# A nanobody against the helical face of 6-carboxy-5,6,7,8-tetrahydropterin synthase

An arginine projects from a helix of 6-carboxy-5,6,7,8-tetrahydropterin synthase, just ahead of a nonpolar stretch of prolines and leucines. This site, on a protein from an unclassified Nitrospirota bacterium, was the target for a nanobody. Every structure and binding outcome here was computed, and none was measured at the bench.

Target sequence: MFELTVRCGFRASHQILEKNGCLEAPHEHDWSVEVVVAAVDLDSRGIAVDFEDVQTALRDILEPMEGRRLNEVAPFAAVIPSAEGIARWLADRIAPLLPARVSLRRVTVWERPDCGAAFLP

Starting nanobody: QVQLQESGGGSVQAGGSLRLSCVASGSVSNIVITDWYRQAPGKQRELVAGISNKGNTAYGDFVKGRFTISRDNAKNTVYLQMDSLKPEDTAVYYCAAYTREDDYISPPYWGHGTQVTVSS

Predicted starting complex, target first:
Amino acid sequence: MFELTVRCGFRASHQILEKNGCLEAPHEHDWSVEVVVAAVDLDSRGIAVDFEDVQTALRDILEPMEGRRLNEVAPFAAVIPSAEGIARWLADRIAPLLPARVSLRRVTVWERPDCGAAFLP
Amino acid sequence: QVQLQESGGGSVQAGGSLRLSCVASGSVSNIVITDWYRQAPGKQRELVAGISNKGNTAYGDFVKGRFTISRDNAKNTVYLQMDSLKPEDTAVYYCAAYTREDDYISPPYWGHGTQVTVSS
Repeated sequence: MFELTVRCGFRASHQILEKNGCLEAPHEHDWSVEVVVAAVDLDSRGIAVDFEDVQTALRDILEPMEGRRLNEVAPFAAVIPSAEGIARWLADRIAPLLPARVSLRRVTVWERPDCGAAFLP
Repeated sequence: QVQLQESGGGSVQAGGSLRLSCVASGSVSNIVITDWYRQAPGKQRELVAGISNKGNTAYGDFVKGRFTISRDNAKNTVYLQMDSLKPEDTAVYYCAAYTREDDYISPPYWGHGTQVTVSS
């Protein structure tokens, strides 16, 4: 089995609910994203999937988030844009696009270098 | 290969309604996600609503319950019902389809867009 890892980043702000049920003031982060996909077999080129294809798909999904307040970006009117929520959304957008022989293993989102959340399908 | 044709745009007064249609042809069984985007002059394109082949939906914050995305599989058509329209909803609305392929990840297919104009 092969695992392939693709990383990228984006800058955006978000607001999370405080203990009192009110939104906090917006906080801006340099977010990091890691996507891990898996395949048992290689194709005729000797690769599991083209890294550029995965990177392009990921960047296209992230582009509307760049420089924005995530609470305003779909789907985050209904889903709190925590690291967990962002990881789940990215996974839901990427997994259907993968070839049948390639599976999504995890999406990890770091709001800062030492704090991240992963969604494992 | 997928081709998309949008329709249903036009001019309406504030508070009115429109229903946009996106009809897909070609390799339609490969479609896994269909989105509606909009772009107003001088603004970035933004996601309005999306629907997956499993029926999961997503909406932009500015929608605030006013729009509903739905799909009719028999007609290969995705609809965007837009109610309580406001002047700030004025934009070109684009349909985009995402496909699953056997051995690569395809870019999305785009329609040509349909104009929605909401007057005060």

Numbering runs sequentially along each chain and follows no antibody scheme. In the starting model, CDR1 lay against the target's Arg93 and Pro96, CDR3 reached from its Asp53 to its Leu98, and CDR2 and the framework met its Trp89 and the loop around Ala74. A script made replacements in the nanobody, building each variant on the incumbent, the best design up to that point.

## CDR3 and the neighbouring loops

Asn53→Ser with Ile105→Asn was a probable severe impairment on the target. The binder's Asn53, in CDR2, had no stable partner, whereas its Ile105, in CDR3, had packed against the target's Asp53 and Val54 and made a backbone hydrogen bond to that aspartate. The variant could not be placed reliably. A polar amide on a nonpolar contact is the likelier culprit, though the replacements were not separated.

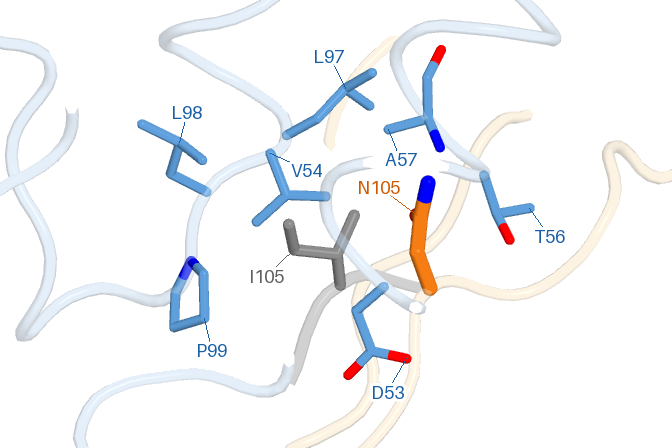
Ile105→Asn near the target's Asp53, Val54 and Leu98, with the old side chain gray, the new one orange and target residues blue. These views use one predicted model apiece and draw its polar contacts as dashes; only those that persist from model to model count as bonds in the text.

Against the incumbent, the Tyr98→Glu variant lost heavily on predicted affinity. The CDR3 tyrosine had rested on the target's Leu97, and without it no convincing complex emerged. A carboxylate is presumably a poor cover for a leucine, even with the target's Arg93 nearby.

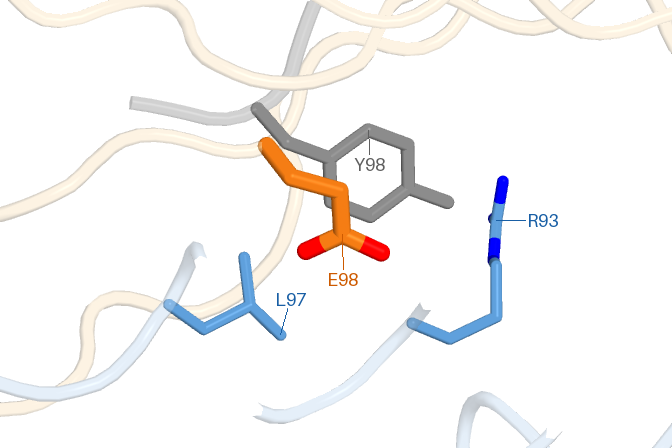
Tyr98→Glu beside the target's Arg93 and Leu97.

Benchmarked against the starting design, Ile105→Leu ranked far lower for predicted binding. The isoleucine's hold on the target's Asp53 and Val54 gave way to an uncertain placement. Leucine only moves a branch point, so in this background shape seems to have mattered as well as hydrophobicity.

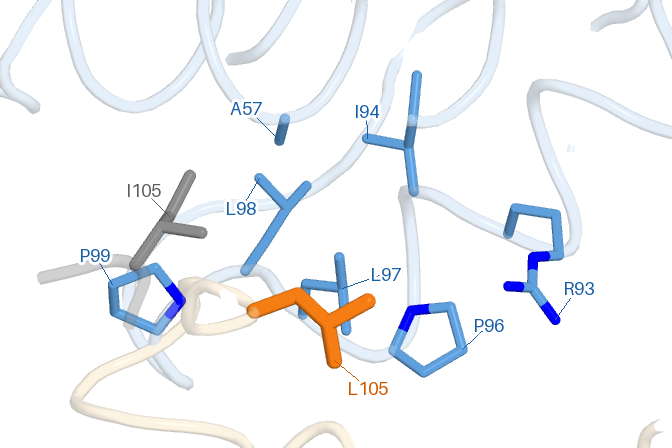
Ile105→Leu overlaid on the earlier pose, near the target's Ala57, Leu97 and Leu98.

Arg100→Tyr was predicted to impair binding badly. This CDR3 arginine had hydrogen-bonded to the backbone of the target's Pro96 and Leu98, where a helix ends, and the variant found no settled position. Carbonyls exposed at a helix end suit a flexible, positive donor, which tyrosine probably could not imitate.

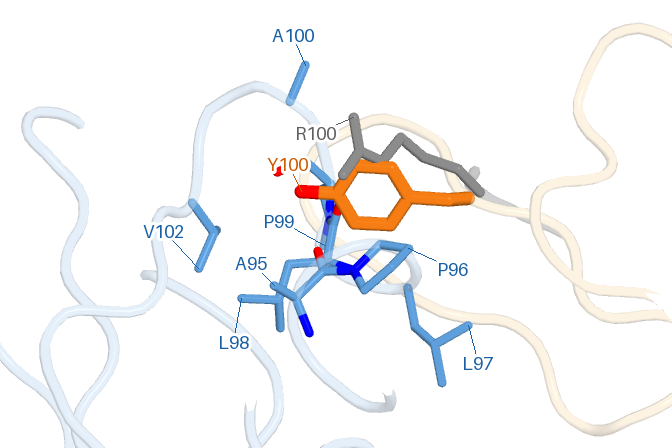
Arg100→Tyr overlaid on the earlier pose, by the target's Pro96, Leu97 and Leu98.

The variant combining Val32→Leu, Tyr59→Arg and Tyr104→Met lost by a wide margin on computed affinity. Val32 in CDR1 had packed on the target's Pro96. Tyr59 in CDR2 had only grazed the target's Ala74 and Pro75, and Tyr104 in CDR3 its Asp53 and Pro99. Leucine may have crowded the proline, but with no trustworthy pose the blame could not be assigned.

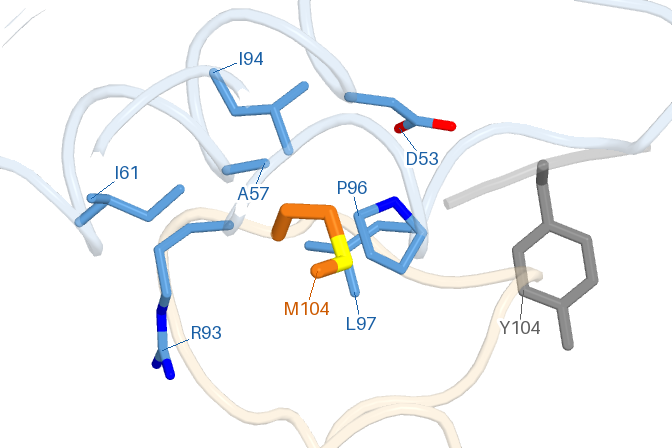
Tyr104→Met overlaid on the earlier pose, with the target's Asp53, Ala57 and Leu97.

Ala58→Leu, Tyr59→Ser and Arg100→Asp together ranked far below the incumbent for predicted binding. Ala58 in CDR2 had sat against the target's Trp89, next to the lightly engaged Tyr59, and the variant did not dock convincingly. Aspartate cannot donate arginine's hydrogen bonds to backbone carbonyls, and leucine may have been too bulky for the tryptophan. Either could have sufficed.

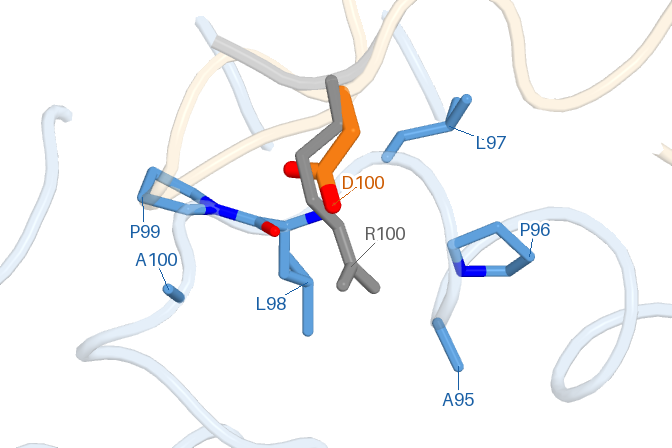
Arg100→Asp overlaid on the earlier pose, near the target's Pro96 and Leu98.

Ile105→Arg on this target was a probable major setback. The packing on the target's Asp53 and Val54 was not replaced by any well-defined interface. Although arginine might have paired with the aspartate, the position apparently called for nonpolar contact.

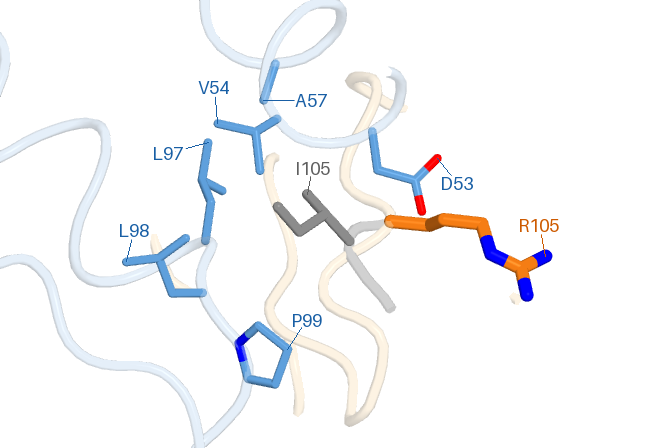
Ile105→Arg among the target's Asp53, Val54 and Leu98.

## Around the target's Arg93 and Leu97

Against the incumbent, Asp35→Glu with Thr99→Ser lost badly on predicted affinity. Asp35 in CDR1 had formed a salt bridge with the target's Arg93, while Thr99 in CDR3 merely brushed its Leu97. No reliable pose remained. Glutamate keeps the charge but reaches farther, which may have spoiled the pairing, though the serine could also have contributed.

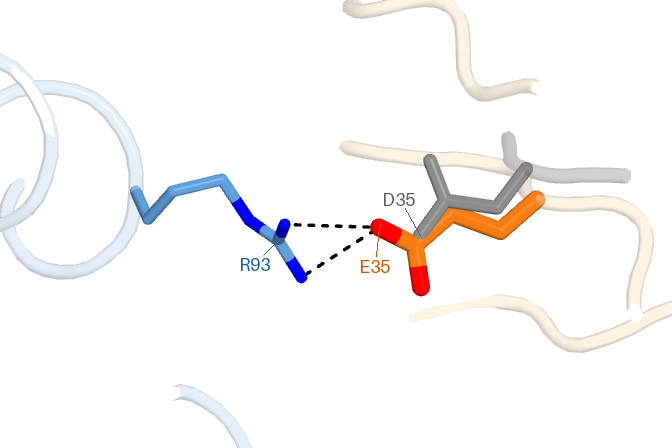
Asp35→Glu and the target's Arg93.

Tyr98→Phe ranked higher than the starting design for predicted binding and became the incumbent. The ring still packed on the target's Leu97, and the binder's Asp103 gained a salt bridge to the target's Arg101. Shedding the hydroxyl plausibly suited the nonpolar surroundings and let CDR3 settle a little differently.

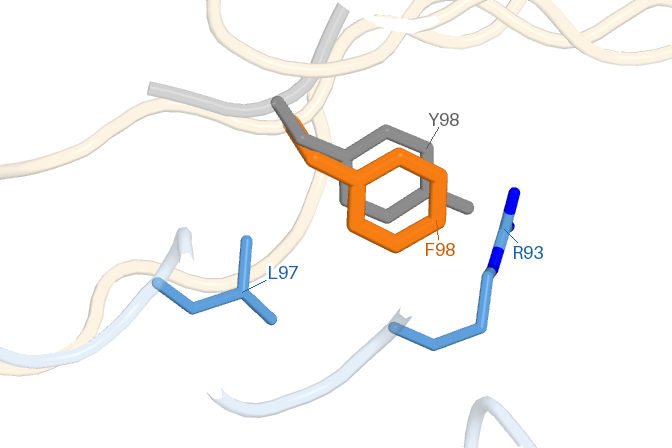
Tyr98→Phe next to the target's Arg93 and Leu97.

Ile33→Leu was a probable large impairment. The CDR1 isoleucine had packed on the target's Arg93, but leucine only skimmed that residue and Leu97. The framework's Leu47 also left the target's Trp89. The looser fit against the arginine is a reasonable explanation.

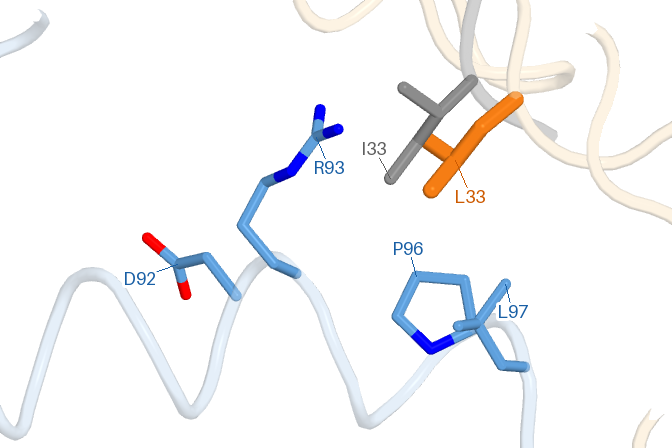
Ile33→Leu near the target's Arg93, Pro96 and Leu97.

The variant carrying Val32→Ala, Ile33→Phe and Ile105→Leu won on predicted affinity, and all three replacements were carried forward. Ala32 kept the contact with the target's Pro96, while Phe33 spread from its Arg93 onto Pro96 and Leu97. Leu105 retained packing on the target's Asp53, Val54 and Leu98 and added Leu97 and Pro99, giving up Val49 and the backbone hydrogen bond. The binder's Leu47 traded the target's Trp89 for Pro64. Since Ile105→Leu alone had fared so poorly, its acceptance here probably depended on the new CDR1 residues, on Phe98, or on both.

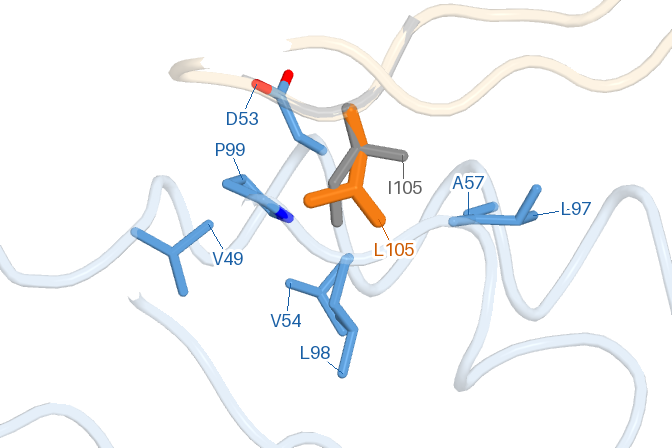
Ile105→Leu with the target's Asp53, Val54, Leu98 and Pro99.

Phe98→Tyr with Arg100→Lys ranked far beneath the new incumbent for computed binding. Phe98 had covered the target's Leu97, and Arg100 had packed on its Pro96 while hydrogen-bonding to the Leu98 backbone. The variant's placement was unreliable. Tyrosine restored a less favored ring, and lysine lacks arginine's flat, multiple-donor head, so both may have cost something.

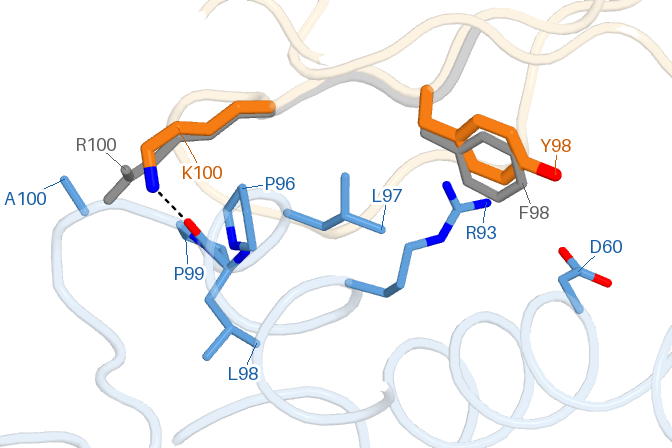
Arg100→Lys and Phe98→Tyr near the target's Pro96, Leu97 and Leu98.

## The flanks of CDR3 and the CDR1 contact

Pro108→Glu was predicted to be a serious impairment. This proline, late in CDR3, had lain against the target's Asp60, and no credible complex formed without it. Glutamate would bring like charges together and free a constrained backbone, either of which might explain the result.

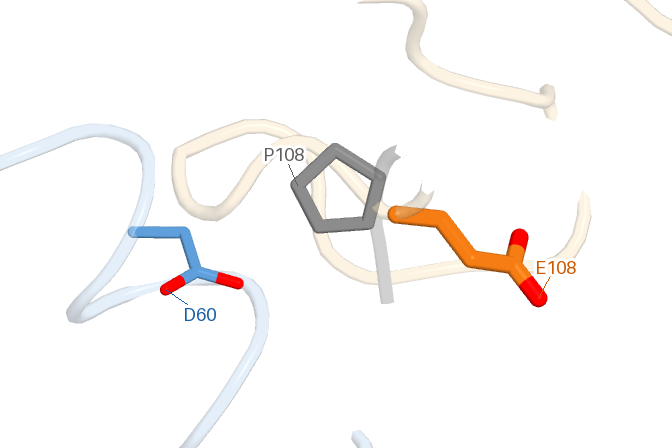
Pro108→Glu overlaid on the earlier pose, beside the target's Asp60.

Against the incumbent, the Ala32→Gly, Phe33→Asn and Leu105→Ile variant lost heavily on modelled affinity. The original residues had together covered the target's Arg93, its Pro96 to Pro99 stretch and its Asp53 and Val54. The variant had no dependable pose. Stripping nonpolar surface from CDR1 seems the larger disturbance, but the return to isoleucine was not tested separately.

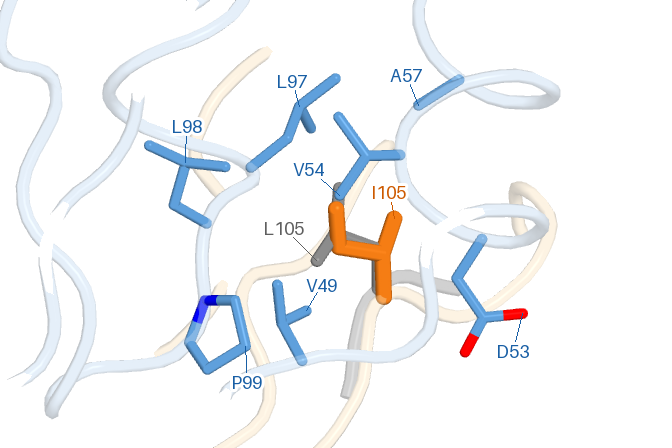
Leu105→Ile near the target's Val49, Asp53, Val54 and Leu98.

Glu101→Gly with Asp102→Ser ranked higher for predicted binding, and this variant became the incumbent. Both CDR3 positions only brushed the target around Pro99, before and after, and the binder's Phe33 actually lost its packing on the target's Pro96. The contacts therefore did not explain the gain. Less negative charge or a more pliable loop may have helped.

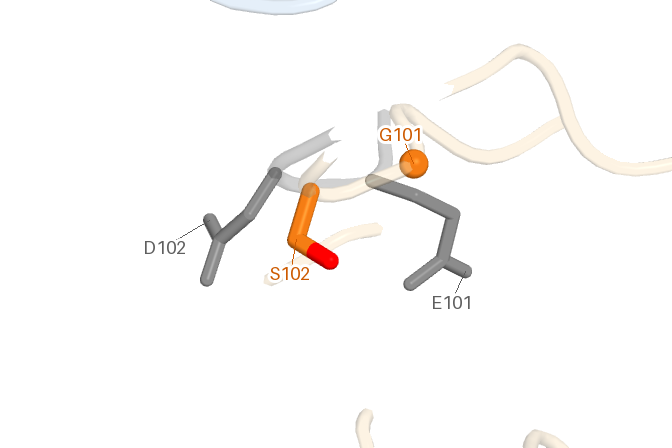
Glu101→Gly and Asp102→Ser, with no target residue close enough to be drawn.

Phe33→Asp, Ser102→Leu and Asp103→Tyr together were a probable steep loss. Phe33 had packed on the target's Arg93 and Leu97, Ser102 had lightly touched its Pro99, and Asp103 had made a backbone hydrogen bond with its Arg101. The complex became ill-defined. An acid at position 33 might pair with the arginine but would hardly cover the leucine, and the CDR3 replacements may have added to the damage.

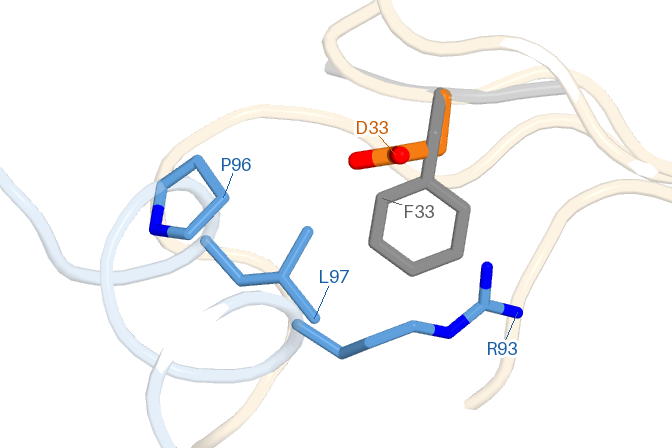
Phe33→Asp overlaid on the earlier pose, by the target's Arg93, Pro96 and Leu97.

## The Ala74 loop and the surface near Leu97

The Tyr59→Leu and Thr99→His variant lost to the incumbent on predicted affinity. As before, position 59 just touched the target's Ala74, Pro75 and Ala77, and position 99 its Leu97. The framework's Gln44 even gained a hydrogen bond to the backbone of the target's Glu63. These contacts offered no explanation for the decline.

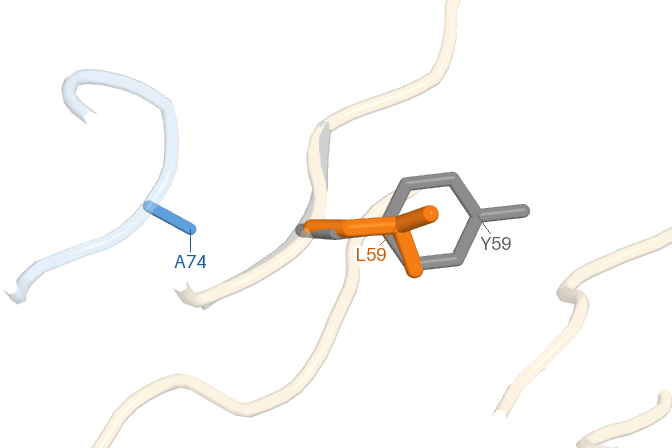
Tyr59→Leu beside the target's Ala74.

Benchmarked against the incumbent, Phe98→Trp with Arg100→Val ranked far lower for predicted binding. Tryptophan kept the target's Leu97 and reached its Asp60 and Ile61, but valine barely met the Pro96 on which arginine had packed. The binder's Gln44 gained the bond to the target's Glu63 backbone, while its Tyr37, Ala58 and Pro108 came away from the target's Pro64, Trp89 and Asp60, respectively. The larger ring may have shifted the nanobody, though its effect could not be separated from losing the arginine.

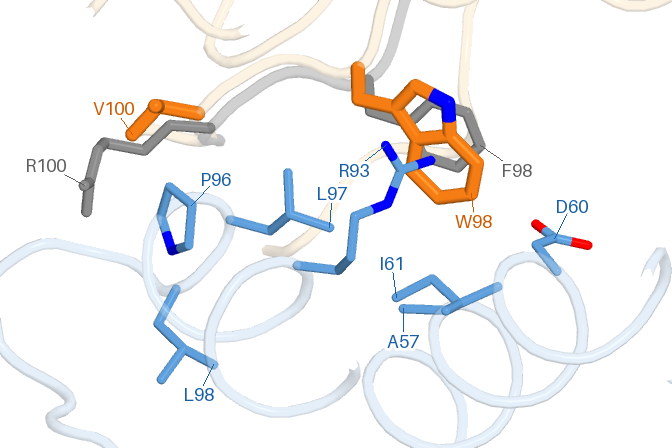
Phe98→Trp and Arg100→Val with the target's Asp60, Ile61, Pro96 and Leu97.

## What the site asks of a binder

The best design overall carried Val32→Ala, Ile33→Phe, Tyr98→Phe, Glu101→Gly, Asp102→Ser and Ile105→Leu. It ranked far above the start for predicted binding, with a confidently modelled interface.

Final nanobody: QVQLQESGGGSVQAGGSLRLSCVASGSVSNIAFTDWYRQAPGKQRELVAGISNKGNTAYGDFVKGRFTISRDNAKNTVYLQMDSLKPEDTAVYYCAAFTRGSDYLSPPYWGHGTQVTVSS

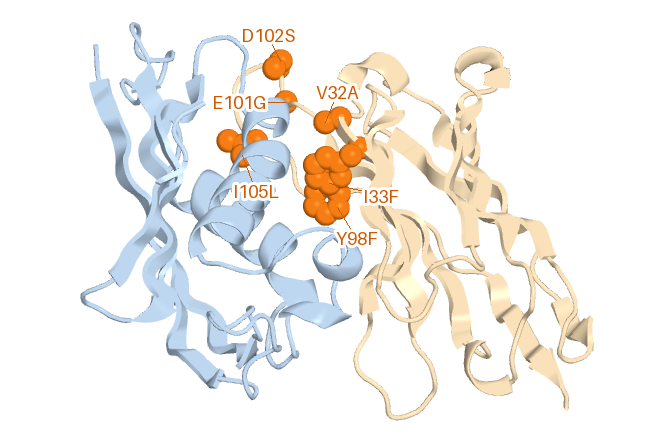
The final complex, with the target pale blue, the binder pale orange and the side chains that differ from the start as orange spheres.

The predictions favor nonpolar cover for the target's Pro96 to Pro99 stretch and the adjacent helices. On the binder, that meant phenylalanine at 98 against the target's Leu97 and, as a set, alanine at 32, phenylalanine at 33 and leucine at 105. They also favor keeping the binder's Asp35 paired with the target's Arg93, its Arg100 at the helix end by Pro96, and its Pro108 against Asp60. Small, neutral residues were preferred as a pair at binder positions 101 and 102.

The rest of the modelled interface went largely untested. The binder's Gln44 and Glu46 engaged the target's Arg68, and its Arg45 paired with Glu63. Its Tyr37 and Leu47 packed on the target's Pro64, its Ala58 on Pro75 and Trp89, and its Asp61 on Glu72 and Ala77.

The predictions argue against an acid at binder position 98 or 108, a polar or charged side chain at 105, and giving up Arg100. They also warn against assuming that a conservative swap is safe: isoleucine to leucine was heavily penalized at 33, and at 105 it was favored only in company with other replacements.